Researcher: A tryptophan on one of the target's strands sits among the nonpolar side chains of this site. The target is a DUF4440 domain-containing protein from Heligmosomidae, possibly just one domain of it.

Target sequence: METFYSSGNIDKLIEYYHPDAVSVDKGRNIAYGIQGIKQMYSKYFGAYGPTKFEVTDEKYQGTEDYLVLHCRCKMESKIQGAEDVRIVSIWKKHDGKWLVYHEEYSDAT

Starting nanobody, numbered sequentially rather than by an antibody scheme: QVQLVESGGGLVQAGGSLRLSCAASGSTFRFPLMGWYRQAPGKERELVAAIFIGGVTNYADSVKGRFTISRDNAKNTVYLQMNSLKPEDTAVYYCNFIRLLTLFLPLVLEDYWGKGTPVTVSS

Computed backbone of the complex, before any changes:
Amino acid sequence: METFYSSGNIDKLIEYYHPDAVSVDKGRNIAYGIQGIKQMYSKYFGAYGPTKFEVTDEKYQGTEDYLVLHCRCKMESKIQGAEDVRIVSIWKKHDGKWLVYHEEYSDAT
Amino acid sequence: QVQLVESGGGLVQAGGSLRLSCAASGSTFRFPLMGWYRQAPGKERELVAAIFIGGVTNYADSVKGRFTISRDNAKNTVYLQMNSLKPEDTAVYYCNFIRLLTLFLPLVLEDYWGKGTPVTVSS
Repeated sequence: METFYSSGNIDKLIEYYHPDAVSVDKGRNIAYGIQGIKQMYSKYFGAYGPTKFEVTDEKYQGTEDYLVLHCRCKMESKIQGAEDVRIVSIWKKHDGKWLVYHEEYSDAT
Repeated sequence: QVQLVESGGGLVQAGGSLRLSCAASGSTFRFPLMGWYRQAPGKERELVAAIFIGGVTNYADSVKGRFTISRDNAKNTVYLQMNSLKPEDTAVYYCNFIRLLTLFLPLVLEDYWGKGTPVTVSS
């Protein structure tokens, strides 16, 4: 799984996304749908390269068809160094699979 | 590789009880959500019960008050205590574990399914 992101396999990553998904990098960018999200993560992969993530402070909520996570993520990139972000993720159950429906990133400070 | 191993199914008379268990082997992964689904012949698979890592539970209306879901996070194991069983509970029961993948820039979920354990409730 680490190698799939490190290899730049964006087409594999996007299979985890709902067709109507929206990704928000707060104050910087909003990506709509599969094509917008693919373009956004292609840029992120190029800018960050292989990156380790540590998720903390997880708070889960949900229903049968929706799962919501608020958390903090420490990122360690060999190219960009360390960053600390807050994440809100919403997954929607779609045809028996949990797909990313909405995600937001913001600075943790 | 994560493998889910169910146990505890079988044949039981109406009014009886069964306890299902399902354990994830070969991993220390984080599973925010564990659950049980069932599928009777000719029907769609349906949620029976789910339990979040923090202990919050959700049940199908048809099993409330009769079934109890629980989990042991140290063993990555989920349980379903099935009491007051009815013939309508006859189905193949599947465990389902939802894994959070934390090595990606986006956070994504990956689900794992057991092979299923048959439960037959005779009248």

Modeller: Every structure and outcome here comes from prediction, not from an assay. That tryptophan is the target's Trp91, met by the nanobody's CDR3. Each round is compared with the parent sequence, the best design so far. Mutated residues are always the binder's, and the partners they touch are the target's.

Researcher: The first round pairs p.Asn58Leu in CDR2 with p.Arg99Lys in CDR3. Asn58 grazes Glu64, and Arg99 has no lasting partner. Stronger, weaker or unchanged?

Modeller: Stronger, by prediction, so both are kept. Leu58 rests against Thr63, while Lys99 stays unengaged. Leucine covering the threonine's methyl group could explain it, though neither mutation is tested alone.

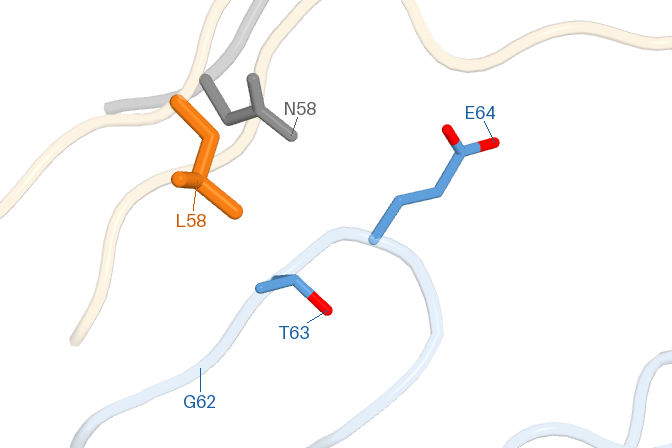
p.Asn58Leu beside target Thr63 and Glu64, with the old side chain gray, the new one orange and target residues blue. Only one of the repeated predictions is pictured each time, with dashes for its possible hydrogen bonds; some don't hold up in repeat predictions, and the text doesn't count them.

Researcher: In CDR3, p.Phe104Gly replaces a residue touching Leu13, and p.Leu105Phe one touching Phe53, Met75 and Tyr105. Is binding predicted to tighten?

Modeller: No, it appears comparable, and the parent sequence stays. Gly104 only brushes Phe53, while Phe105 adds Tyr5, Cys73 and Ile87. Binder Pro106 loses Leu13 and Tyr41, so gains and losses may cancel.

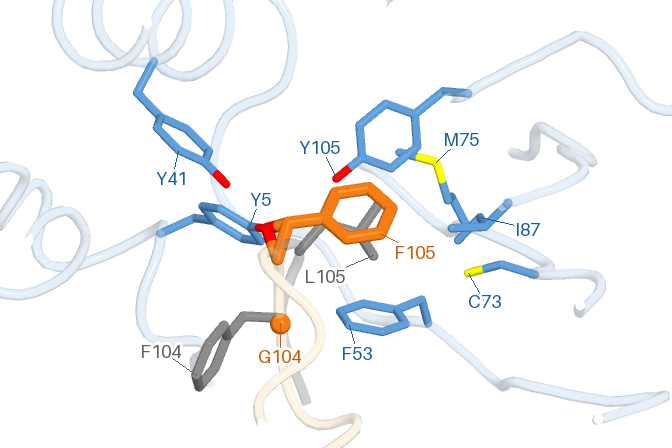
p.Leu105Phe and p.Phe104Gly near target Tyr5, Phe53, Met75 and Tyr105.

Researcher: In CDR1, Arg30 forms a salt bridge with Glu58, and Leu33 lies against Leu67. Do p.Arg30Tyr and p.Leu33Gly bind more tightly or more loosely?

Modeller: Far more loosely in the model, which cannot place the binder reliably. Removing a charge pair and a nonpolar contact together may leave CDR1 unanchored.

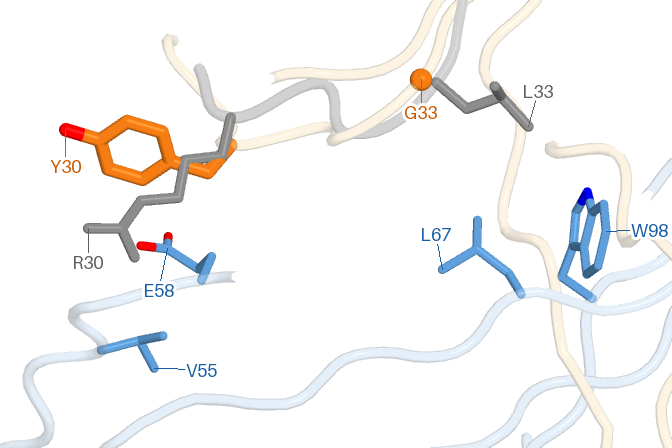
p.Arg30Tyr and p.Leu33Gly, overlaid on the earlier design's pose, near target Glu58 and Leu67.

Researcher: Give the expected outcome of p.Leu101Trp with p.Leu107Trp in CDR3. Leu101 skims Tyr16; Leu107 contacts Ile87 and Trp91, and its backbone hydrogen-bonds to Trp91.

Modeller: Likely severely impaired. Trp101 finds no stable partner, yet Trp107 keeps the old contacts and adds Phe4, Val55 and Leu69. The contacts don't explain the drop, although such bulky rings might strain the loop.

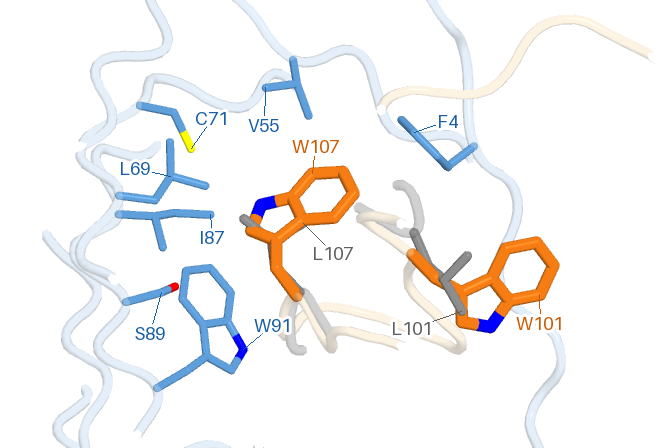
p.Leu107Trp and p.Leu101Trp, with target Phe4, Leu69, Ile87 and Trp91.

Researcher: Pro32 in CDR1 touches Tyr60, and Phe52 in CDR2 covers Tyr60, Gln61, Gly62 and Leu67. How would you classify p.Pro32Gly with p.Phe52Trp?

Modeller: As a much weaker predicted binder. Trp52 keeps the same partners, but Gly32 hardly reaches Tyr60, and binder Leu33 leaves Leu67. Glycine may loosen a loop that proline stiffens, or tryptophan may crowd it.

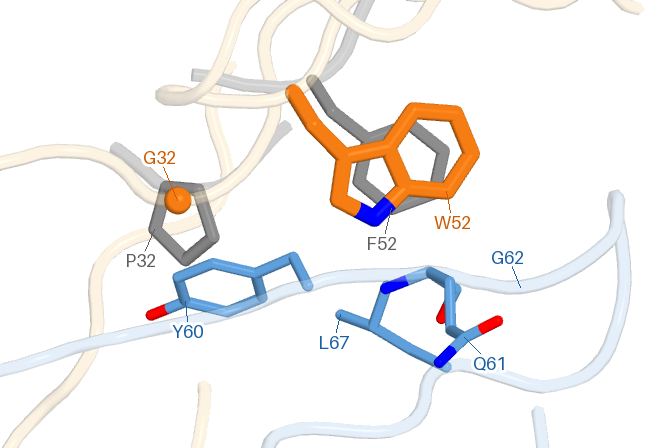
p.Phe52Trp and p.Pro32Gly against target Tyr60, Gln61, Gly62 and Leu67.

Researcher: Does the model favor p.Leu103His with p.Leu107Ala? Leu103, in CDR3, just brushes Thr3 and Phe53, while Leu107 sits against Ile87 and Trp91.

Modeller: No, it appears to bind far more weakly. His103 is equally peripheral. Ala107 still touches Trp91 but loses Ile87 and the backbone hydrogen bond, suggesting that a methyl group is too small to seat the loop.

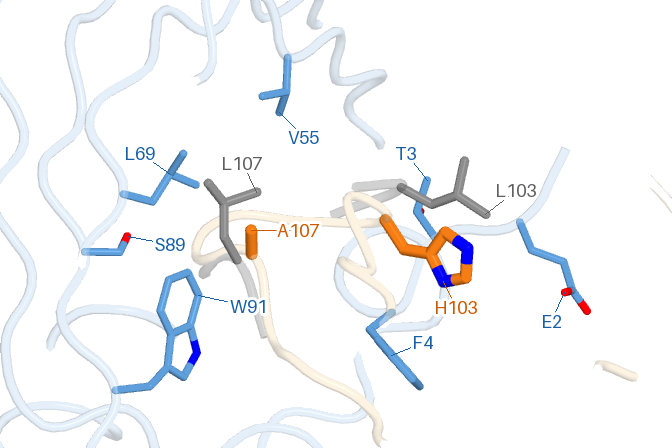
p.Leu107Ala and p.Leu103His, with target Thr3, Leu69 and Trp91.

Researcher: p.Arg30Asn changes the partner of Glu58, and p.Thr102Tyr a CDR3 residue touching Val55. Tighter or looser?

Modeller: Looser, as modelled. Tyr102 still meets Val55, but Asn30, short and neutral, holds nothing. The missing salt bridge is the likelier cause.

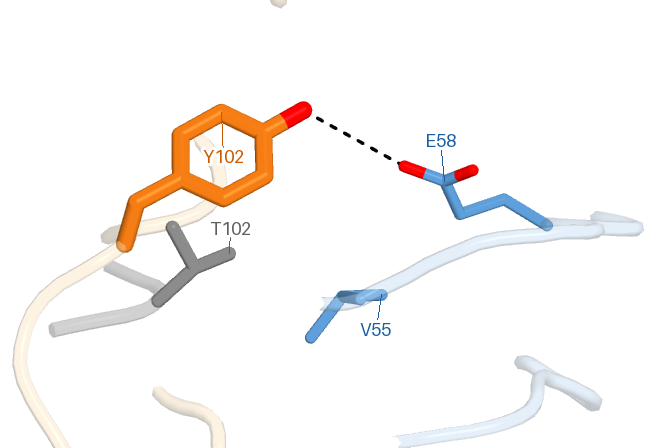
p.Thr102Tyr with target Val55 and Glu58.

Researcher: What is expected of p.Leu107Ser with p.Leu109Tyr? Leu107 contacts Ile87 and Trp91, and Leu109, further along CDR3, contacts Trp91 and Trp98.

Modeller: Binding is likely much impaired, and no trustworthy arrangement emerges. Both mutations bring hydroxyl groups to a nonpolar patch, where burying them is probably costly.

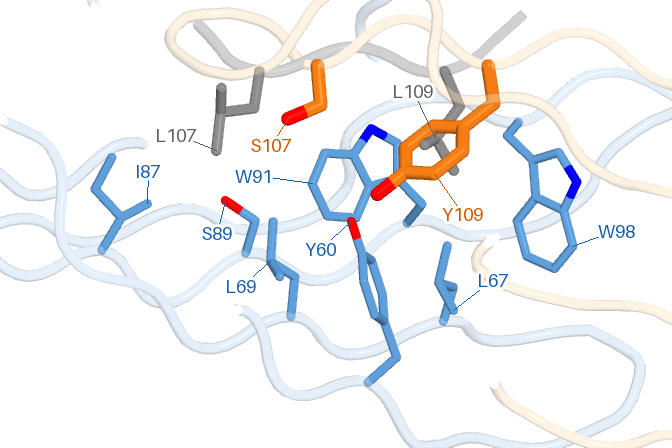
p.Leu107Ser and p.Leu109Tyr near target Ile87, Trp91 and Trp98.

Researcher: The same leucines beside Trp91 now receive p.Leu107Val and p.Leu109Gln. Stronger, weaker or unchanged?

Modeller: Predicted to be far weaker, again with the binder's placement unresolved. Valine is nonpolar but shorter, and glutamine is polar. Leucine's shape may matter as well as its hydrophobicity, though the effects can't be separated.

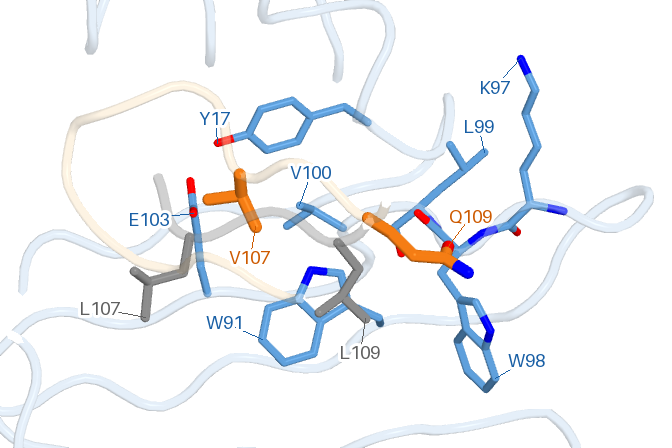
p.Leu107Val and p.Leu109Gln, overlaid on the earlier design's pose, with target Trp91, Trp98 and Val100.

Researcher: Ile53 in CDR2 touches Tyr60, and Phe104 touches Leu13. Is p.Ile53Lys with p.Phe104Gly predicted to bind more strongly?

Modeller: Yes, it appears to, and this becomes the parent sequence. Lys53 keeps Tyr60, Gly104 lightly meets Tyr5 and Phe53, and binder Pro32 gains Leu67. Lysine's charge may suit nearby Glu58, or glycine may ease the CDR3 turn, although it brought no net gain alongside p.Leu105Phe.

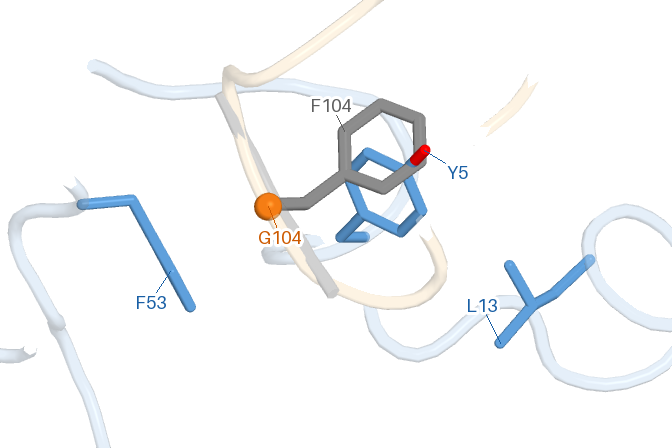
p.Phe104Gly near target Tyr5, Leu13 and Phe53.

Researcher: Leu33 lies against Leu67, and Lys53 against Tyr60. Do p.Leu33Ile and p.Lys53Arg tighten or loosen binding?

Modeller: The prediction is looser. Ile33 retains Leu67, but Arg53 drifts from Tyr60 and binder Pro32 loses Leu67. Even conservative swaps seem able to disturb this fit.

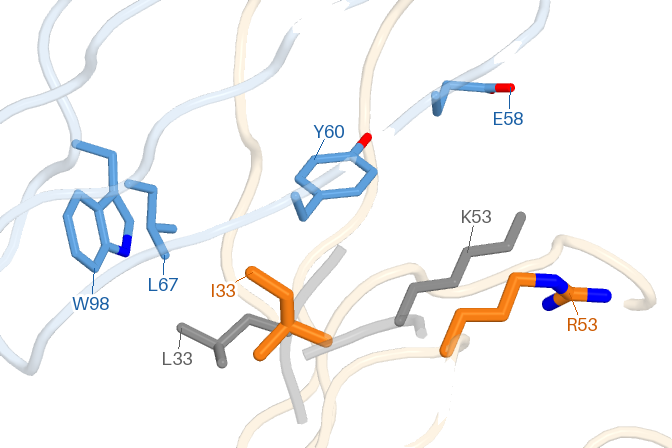
p.Leu33Ile and p.Lys53Arg near target Glu58, Tyr60 and Leu67.

Researcher: Give the expected result of p.Leu33Arg with p.Pro106Ala. Leu33 touches Leu67; Pro106 in CDR3 touches Leu13, Tyr17 and Tyr41, and its backbone hydrogen-bonds to Tyr5.

Modeller: Likely improved, and both carry forward. Arg33 hydrogen-bonds to the backbone of Thr63 and Glu64, while Ala106 keeps only Leu13 and Tyr41. Binder Lys53 also gains a salt bridge with Glu58. These polar links plausibly outweigh the lost contacts, though alanine may help by freeing the loop.

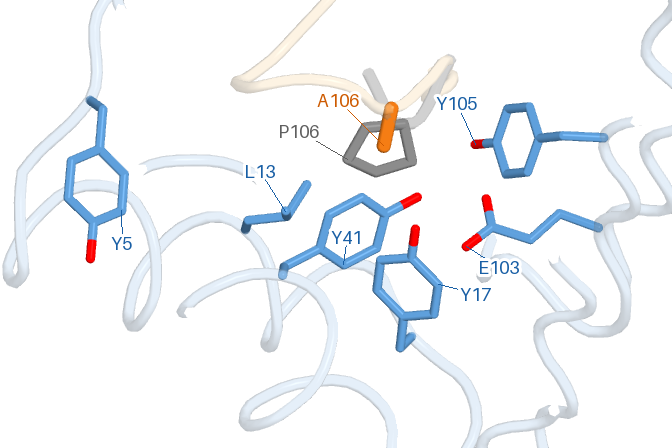
p.Pro106Ala among target Tyr5, Leu13, Tyr17 and Tyr41.

Researcher: In CDR3, Leu100 touches Trp91, and Gly104 makes a backbone hydrogen bond to Thr3. How would you classify p.Leu100Gln with p.Gly104Ala?

Modeller: As a weaker predicted binder. Gln100 trades Trp91 for a hydrogen bond to Tyr60, and Ala104 trades Thr3 for Leu13 and Phe45. Binder Lys53 loses its salt bridge too. The new contacts apparently fail to repay these losses.

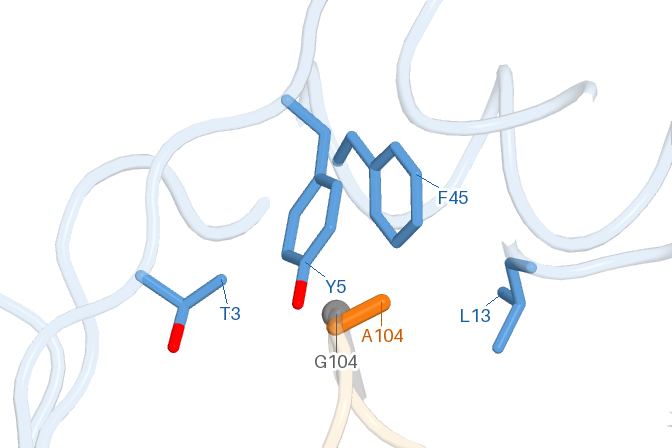
p.Gly104Ala near target Thr3, Leu13 and Phe45.

Researcher: Leu105 now nestles among Tyr41, Tyr44, Phe45, Tyr48, Thr51 and Phe53. Asp111 in CDR3 pairs with Lys93 and touches Trp98. Is p.Leu105Phe with p.Asp111Ala expected to bind more strongly?

Modeller: No, it appears comparable, so neither is kept. Phe105 adds Met75 and a backbone hydrogen bond to the target's Tyr105. Ala111 gives up the salt bridge, but binder Tyr37 hydrogen-bonds to Lys93, perhaps compensating. The aromatic pocket seems to accept either leucine or phenylalanine.

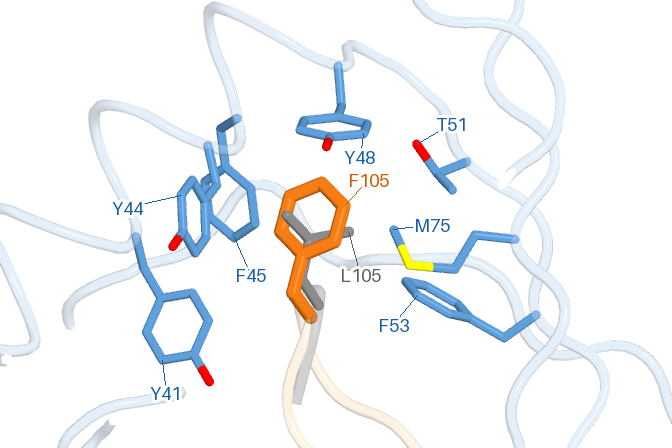
p.Leu105Phe among target Tyr41, Tyr44, Phe45, Tyr48 and Phe53.

Researcher: Phe52 spans Tyr60 to Gly62 and Leu67, while Leu103 now meets Lys12, Leu13 and Tyr16. Do p.Phe52Leu and p.Leu103Arg bind more tightly or more loosely?

Modeller: Neither; predicted binding is about equal, and the parent sequence stands. Leu52 loses only Gly62, and Arg103 keeps Tyr16. Leucine probably covers enough of the strand, and position 103 may be exposed enough to carry a charge.

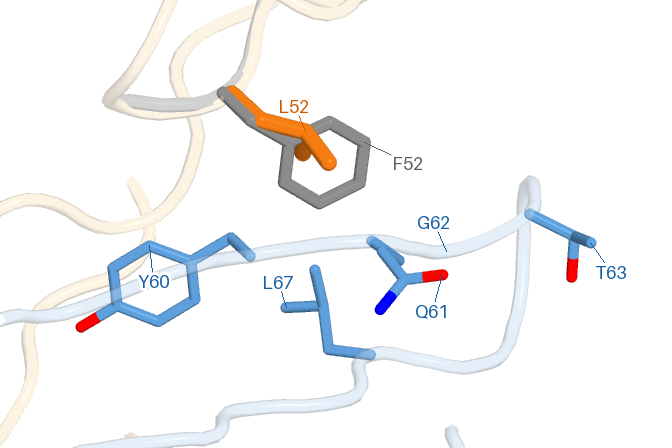
p.Phe52Leu against target Tyr60, Gln61, Gly62 and Leu67.

Researcher: What is expected of p.Pro32Lys with p.Phe52Tyr? Both old residues contact Tyr60 and Leu67, and Phe52 also reaches Gln61 and Gly62.

Modeller: Likely impaired. Tyr52 loses Gly62. Lys32 keeps Tyr60 and pairs with Glu58, but binder Arg30 loses both Glu58 and Val55. The lysine may simply displace a better-placed partner.

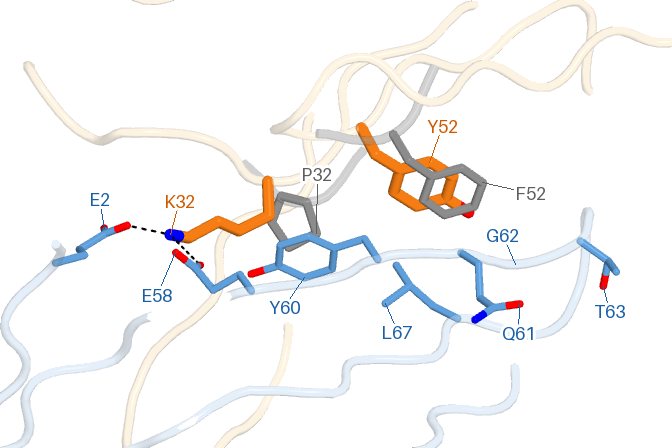
p.Phe52Tyr and p.Pro32Lys near target Glu58, Tyr60 and Leu67.

Researcher: Which design is best overall?

Modeller: The one carrying p.Leu33Arg, p.Ile53Lys, p.Asn58Leu, p.Arg99Lys, p.Phe104Gly and p.Pro106Ala. Its interface is modelled with confidence, and its predicted binding far exceeds that of the start.

Final sequence: QVQLVESGGGLVQAGGSLRLSCAASGSTFRFPRMGWYRQAPGKERELVAAIFKGGVTLYADSVKGRFTISRDNAKNTVYLQMNSLKPEDTAVYYCNFIKLLTLGLALVLEDYWGKGTPVTVSS

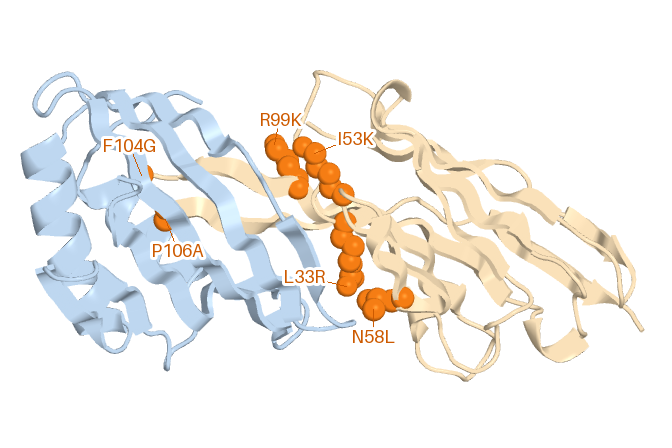
The whole final complex, with the target pale blue, the binder pale orange and side chains that differ from the start as orange spheres.

Researcher: What does this target want from a binder?

Modeller: The predictions favor a nonpolar CDR3 core: leucines at binder positions 100, 107 and 109 around the target's Trp91, and leucine or phenylalanine at 105 in the aromatic pocket. Every pair that alters Leu107 fares far worse, whether the replacement is larger, smaller or polar. The best design has small residues at 104 and 106, while 103 appears more forgiving.

Along the target's strand and loop from Glu58 to Glu64, they favor binder Arg30 and Lys53 pairing with Glu58, Pro32 and a phenylalanine or leucine at 52 against Tyr60, and Arg33 and Leu58 at Thr63. They argue against polar groups facing the tryptophans, losing the Arg30 salt bridge, and adding bulk merely to gain contacts. Since the mutations come in pairs, each single-position preference remains an inference.